# Tuning a minibinder against RidA

The target is the enamine deaminase RidA from Hyphomicrobiales.

Target sequence: MMLERLNPASAPQPASAYSQAVAHSAGARRLVLSGQIGMTPGGEIVEGLEAQISQAFANFMAIVNAAGLGPEHVVKIVVYMVAGGDVAAYRRIRDKVFGAYPPASTYVVVAGLADPRFLFEVEGEAVG

Starting minibinder: DLYEKFLAVLSPEERASARALVEAAYRAGDIVAFDSKGKSFRIMDERARVSLYELRDGRFERVN

Predicted complex (target, then binder):
Amino acid sequence: MMLERLNPASAPQPASAYSQAVAHSAGARRLVLSGQIGMTPGGEIVEGLEAQISQAFANFMAIVNAAGLGPEHVVKIVVYMVAGGDVAAYRRIRDKVFGAYPPASTYVVVAGLADPRFLFEVEGEAVG
Amino acid sequence: DLYEKFLAVLSPEERASARALVEAAYRAGDIVAFDSKGKSFRIMDERARVSLYELRDGRFERVN
Repeated sequence: MMLERLNPASAPQPASAYSQAVAHSAGARRLVLSGQIGMTPGGEIVEGLEAQISQAFANFMAIVNAAGLGPEHVVKIVVYMVAGGDVAAYRRIRDKVFGAYPPASTYVVVAGLADPRFLFEVEGEAVG
Repeated sequence: DLYEKFLAVLSPEERASARALVEAAYRAGDIVAFDSKGKSFRIMDERARVSLYELRDGRFERVN
């Protein structure tokens, strides 16, 4: 299945490598992911923001892959960054993950996550 | 440095195995995510495919 990515000239252009909208057909199988944090499969919370971003996206994509899907199937991500976080580090890693397939994206700066050690969380959905 | 922390929990043979895979992944521009407690790591390639590497008889092998 190929997602339709929309960036109409009548709306602002994306500020970085995401899509303003992603459309898919009705009835497509939908994968909705729990938020992923910088935790290893062994339960260790890794130190440092960039490491947590990498770990969270590895978790996210491991789940997407387990459903038989890839980055081209990801419709939307929602990102939660603890205040003072490095948006450039996030954008670099996101761009490596999604490449030519920019999802719709929301980026929110938060006061904190479920545990003070969590610096970054990503949730999202995919179809296919 | 999470890579150095990961290597520190391994034997010399295990380190050599990990270095071979991890340094090739870095040269390819891949993302590597380490699990020191679980003695494993994951490599996410350019297609965002995640490979999990775990110890098997002193060497890291892909298990997925």

Every structure and binding effect described here is computed, not measured.

## The first helix and the binder's sheet

The first candidate puts L2K into the starting design, our initial template. The binder's L2, in the first helix, rests against the target's V46. Introducing L2K is predicted to lower binding sharply. No reliable bound arrangement emerges, perhaps because a charged lysine cannot replace leucine's nonpolar packing, either against the target or within the binder.

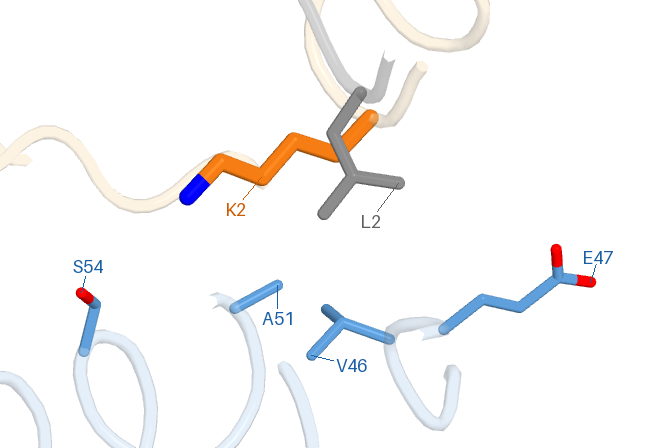
L2K, with the old side chain in gray, the new one in orange, and target residues V46, E47, A51 and S54 in blue. Each close-up shows one of several predicted models, with close polar atoms joined by dashes; some don't hold up in repeat predictions, and the text doesn't count them.

D35W changes a first-strand aspartate that touches and hydrogen bonds to the target's T40, bonds to the backbone of its G42, and lies near its similarly charged E44. From what the model says, D35W likely diminishes binding greatly. The binder can no longer be placed with confidence, suggesting that tryptophan is too bulky for this polar spot.

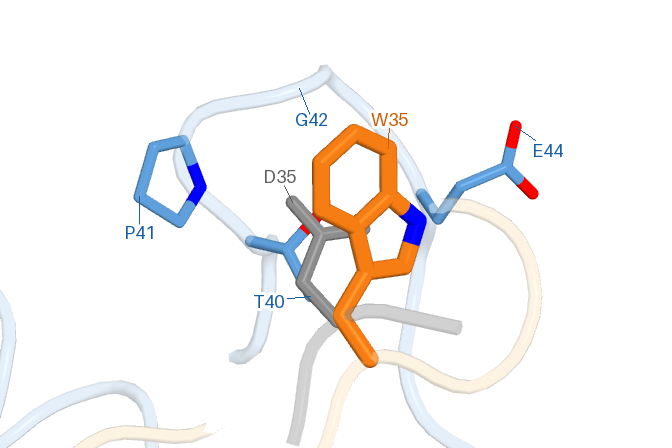
D35W beside target residues T40, P41, G42 and E44.

On the second strand, R42Q replaces an arginine that lies against the target's P41, A58 and N59 and hydrogen bonds to N59. R42Q improves predicted binding and joins the template. Glutamine keeps the P41 contact and bonds to the target's Q55 instead. Elsewhere, binder V50 gains contact with target A58, while binder L2 leaves target V46. The shorter, neutral side chain may let the sheet settle better against the target's helix.

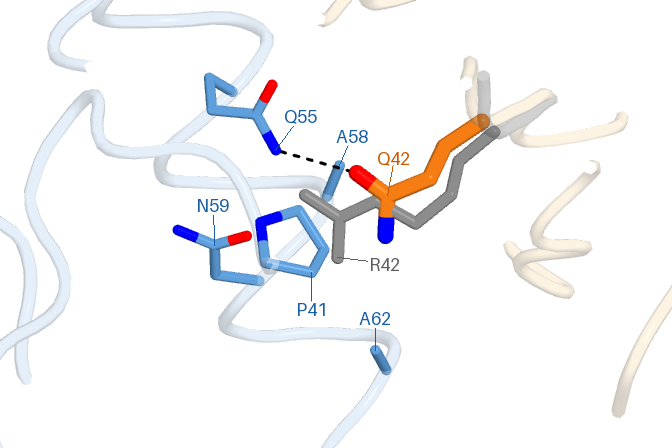
R42Q among target residues P41, Q55, A58, N59 and A62.

D35S returns to the binder's aspartate, which still touches and hydrogen bonds to the target's T40. Were the binder to take on D35S, the expected result would be little change in binding, so the template keeps D35. Serine stays against T40 and bonds to the target's E44. Binder L2 also gains target A51, and binder A48 loses target V97. These exchanges may roughly cancel.

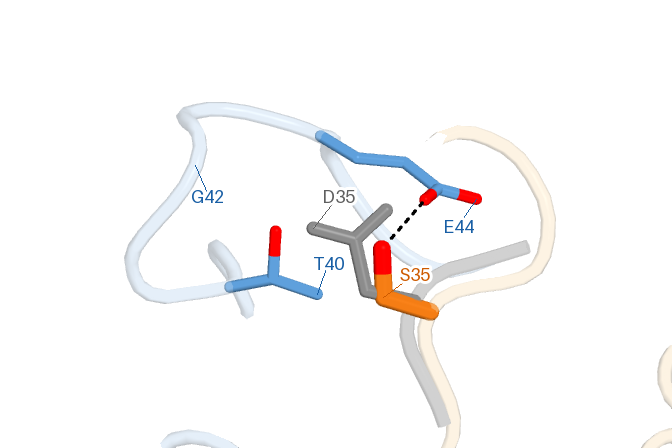
D35S with target residues T40, G42 and E44.

## Around the third strand

R47H alters a binder loop residue that only grazes the target's P71. The R47H variant is predicted to bind about as well, and is not kept. Histidine is equally peripheral, which probably explains the tolerance, although binder K37 loses its contact with target E44.

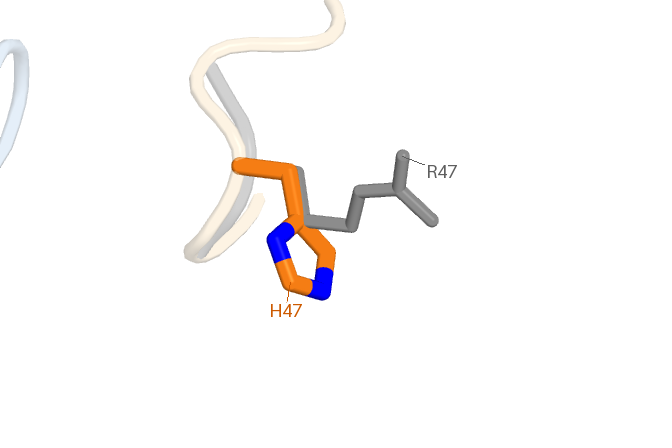
R47H, with no target residue near enough to be drawn.

Next door, A48W replaces a third-strand alanine that nestles against the target's M61, P71 and V97 and makes a backbone hydrogen bond to its N65. Probably, going by the prediction, A48W leaves the binder holding on far less tightly. No convincing complex forms, and the likely cause is a large ring forced into a space suited to a methyl group.

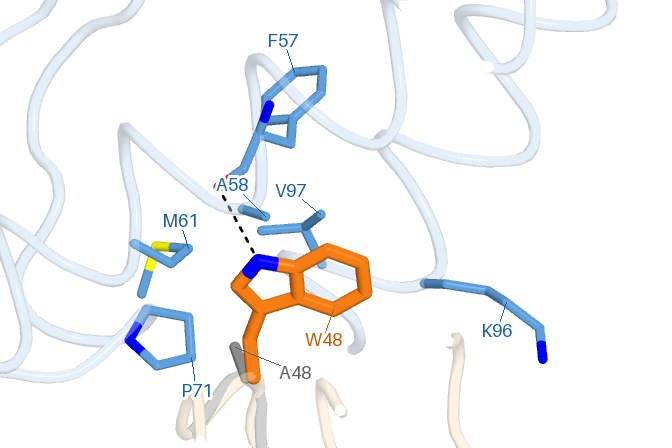
A48W amid target residues F57, A58, M61, P71, K96 and V97.

Along the same strand, V50Y changes a valine that contacts the target's A58, M61 and A62, with its own backbone bond to target N65. Introducing V50Y is expected to cut binding severely. The model finds no dependable way to seat the binder, plausibly because tyrosine cannot fit where the strand runs so close to the target's helix.

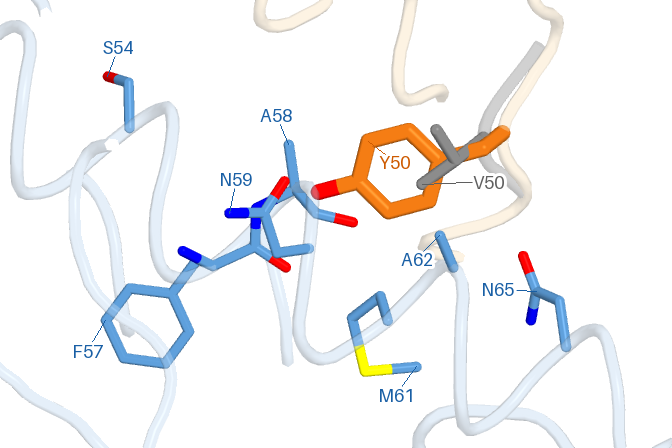
V50Y and nearby target residues, including A58, M61, A62 and N65.

Between those positions, R49L replaces an arginine that makes only glancing contact with the target's N65 in this template. According to the model, R49L likely diminishes binding, so arginine stays. Leucine brushes N65 just as lightly, and the contacts do not explain the loss.

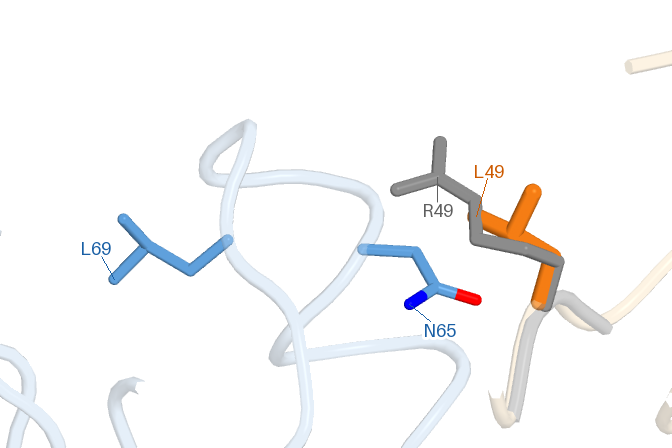
R49L near target residues N65 and L69.

## Nonpolar contacts and their charged neighbours

I31Q changes a first-strand isoleucine that leans on the target's K96. The mutation greatly weakens computed binding, leaving no trustworthy docked structure. Lysine has a long hydrocarbon stem beneath its charged tip, and isoleucine may cover that stem in a way polar glutamine cannot.

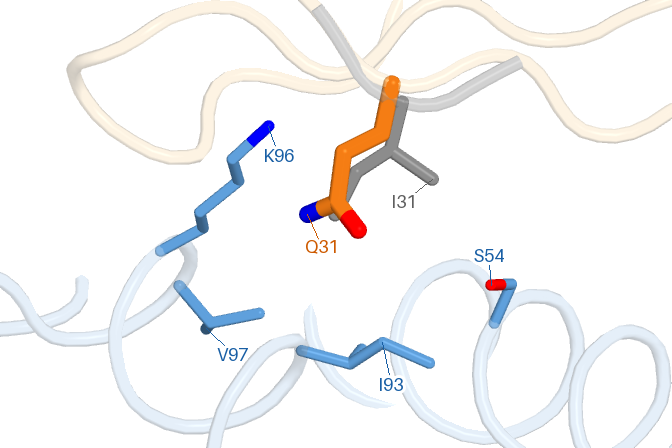
I31Q facing target residues S54, I93, K96 and V97.

In the binder's first helix, K5V replaces a lysine that forms a salt bridge with the target's E47. Were the binder to adopt K5V, predicted binding would stay about the same, and the template keeps K5. Valine makes no lasting contact with the target, so the bridge seems to contribute little, as is common for charge pairs exposed to water.

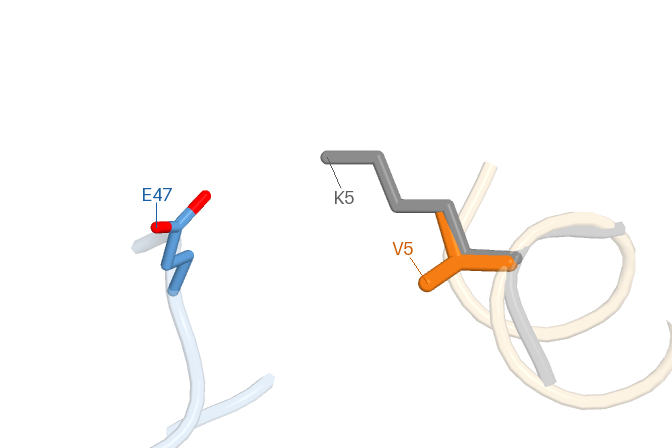
K5V with target residue E47.

A48L tries leucine in place of the alanine that sits against the target's M61, P71 and V97. The A48L variant is modelled as binding far worse, with no well-defined complex. Leucine matches the nonpolar chemistry here, so size is the likely problem, as with tryptophan.

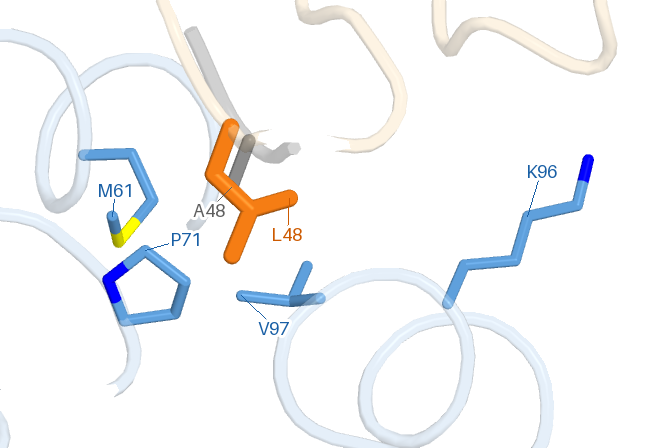
A48L among target residues M61, P71, K96 and V97.

K37D reverses the charge of a binder loop residue that rests on the target's E44. In the model, K37D probably leaves the binder attached less tightly, and it is set aside. The aspartate puts a negative charge near E44. Binder S36 gains a hydrogen bond to that glutamate, but binder D35 loses its bond to target T40. Repulsion may be nudging the loop out of position.

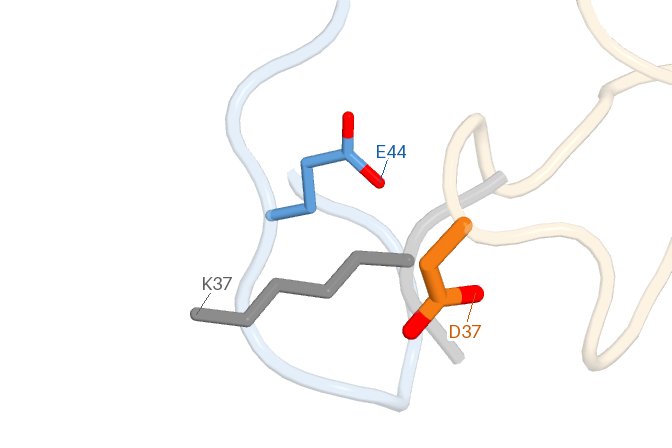
K37D beside target residue E44.

M44G removes a second-strand side chain that lies across the target's F57, A58, M61 and V97. Introducing M44G is predicted to lower binding steeply, and the binder's position becomes uncertain. Glycine presumably leaves this hydrophobic patch uncovered, and its flexibility may also loosen the strand.

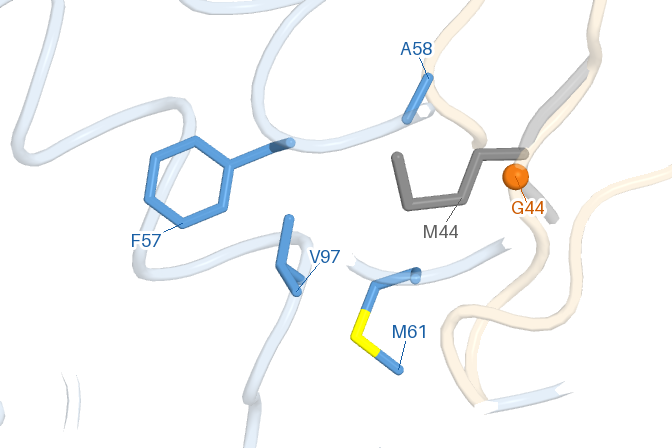
M44G with target residues F57, A58, M61 and V97.

G29D adds a side chain to a binder loop glycine whose backbone hydrogen bonds to the target's K96. From what the model says, G29D likely enhances binding, and the template becomes G29D+R42Q. A salt bridge to K96 takes the place of the backbone bond. Pairing with this lysine's charge probably complements the packing that binder I31 supplies.

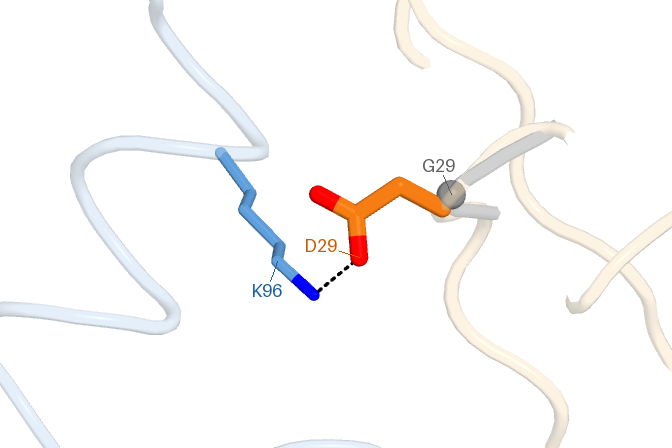
G29D beside target residue K96.

## The third and first strands

A48V puts a small branched side chain where alanine meets the target's M61, P71 and V97. A48V weakens predicted binding and is not carried forward. Valine keeps those contacts and the backbone bond to target N65, so the list of partners does not explain the drop. Mild crowding would fit the much larger losses with leucine and tryptophan.

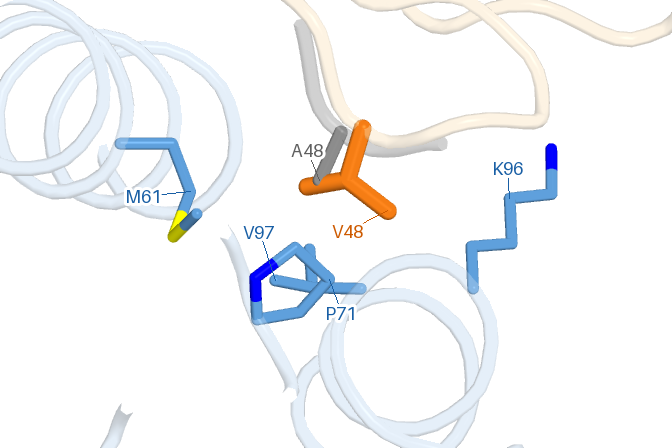
A48V amid target residues M61, P71, K96 and V97.

R49T revisits the binder arginine that skims the target's N65. Were the binder to take on R49T, the computed result would be essentially unchanged binding, so R49 remains. Threonine also only skims N65, while binder K5 switches its salt bridge from target E47 to E44. Arginine's charge appears dispensable. Threonine may fare better than leucine did because it is polar and well suited to strands.

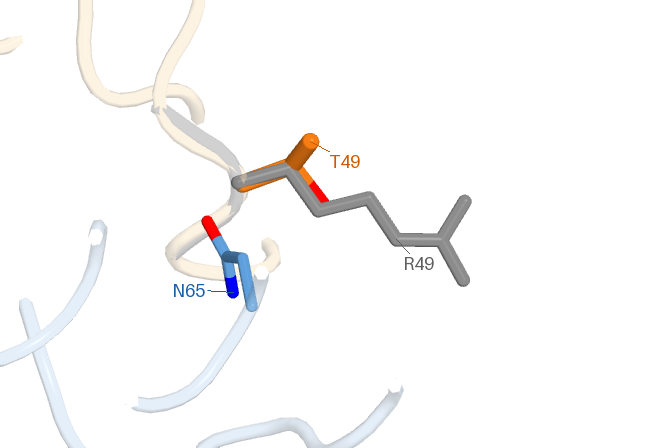
R49T near target residue N65.

On the first strand, A33V enlarges an alanine that touches the target's Q55. The A33V variant is predicted to bind better and becomes the template. Valine keeps the Q55 contact and also reaches the target's S54. It probably fills spare room, and its branched shape favors a strand.

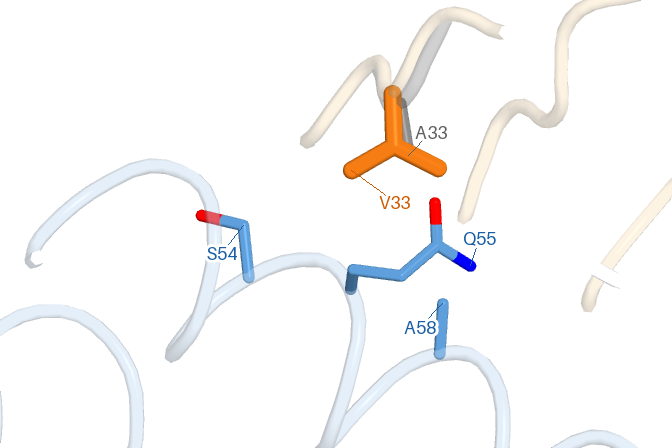
A33V facing target residues S54, Q55 and A58.

A48G removes the binder methyl group that sits among the target's M61, P71 and V97. Probably, by the model's account, A48G leaves the binder gripping less tightly, so alanine stays. Glycine retains the backbone bond to target N65 but loses the nonpolar contacts. Alanine appears large enough to fill this space without crowding it.

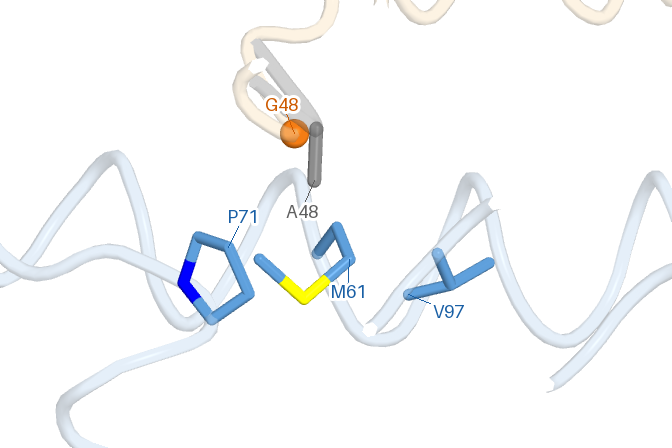
A48G with target residues M61, P71 and V97.

## What RidA wants from a binder

The best design is G29D+A33V+R42Q. It is predicted to bind far better than the starting design, and its interface is modelled with confidence.

Final sequence: DLYEKFLAVLSPEERASARALVEAAYRADDIVVFDSKGKSFQIMDERARVSLYELRDGRFERVN

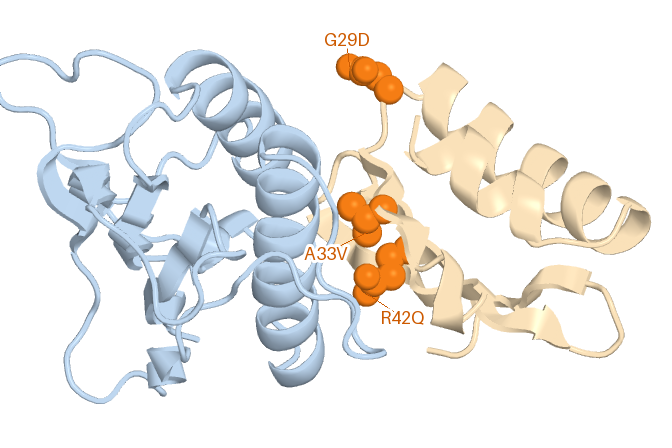
The whole final complex, with the target in pale blue, the binder in pale orange, and the side chains of G29D+A33V+R42Q as orange spheres.

The predictions favor closely fitted nonpolar side chains around the target's M61. On the binder, that means methionine at 44 to cover the hydrophobic patch, alanine at 48 and a compact valine at 50, with the backbones of 48 and 50 hydrogen bonding to target N65. Binder I31 and V33 extend the packing across the target's K96, S54 and Q55.

Around that core, they favor an acidic side chain at binder position 29 to pair with target K96, glutamine at 42 to bond with target Q55, and a small polar residue, aspartate or serine, at 35 beside target T40. Binder positions 5 and 47 tolerate the substitutions tried, and 49 accepts threonine but does worse with leucine.

The predictions argue against large aromatic rings at binder positions 35 and 50, going either larger or smaller than alanine at 48, and stripping the side chain from 44. They also disfavor lysine at 2, glutamine at 31, and a negative charge at 37 next to the target's E44.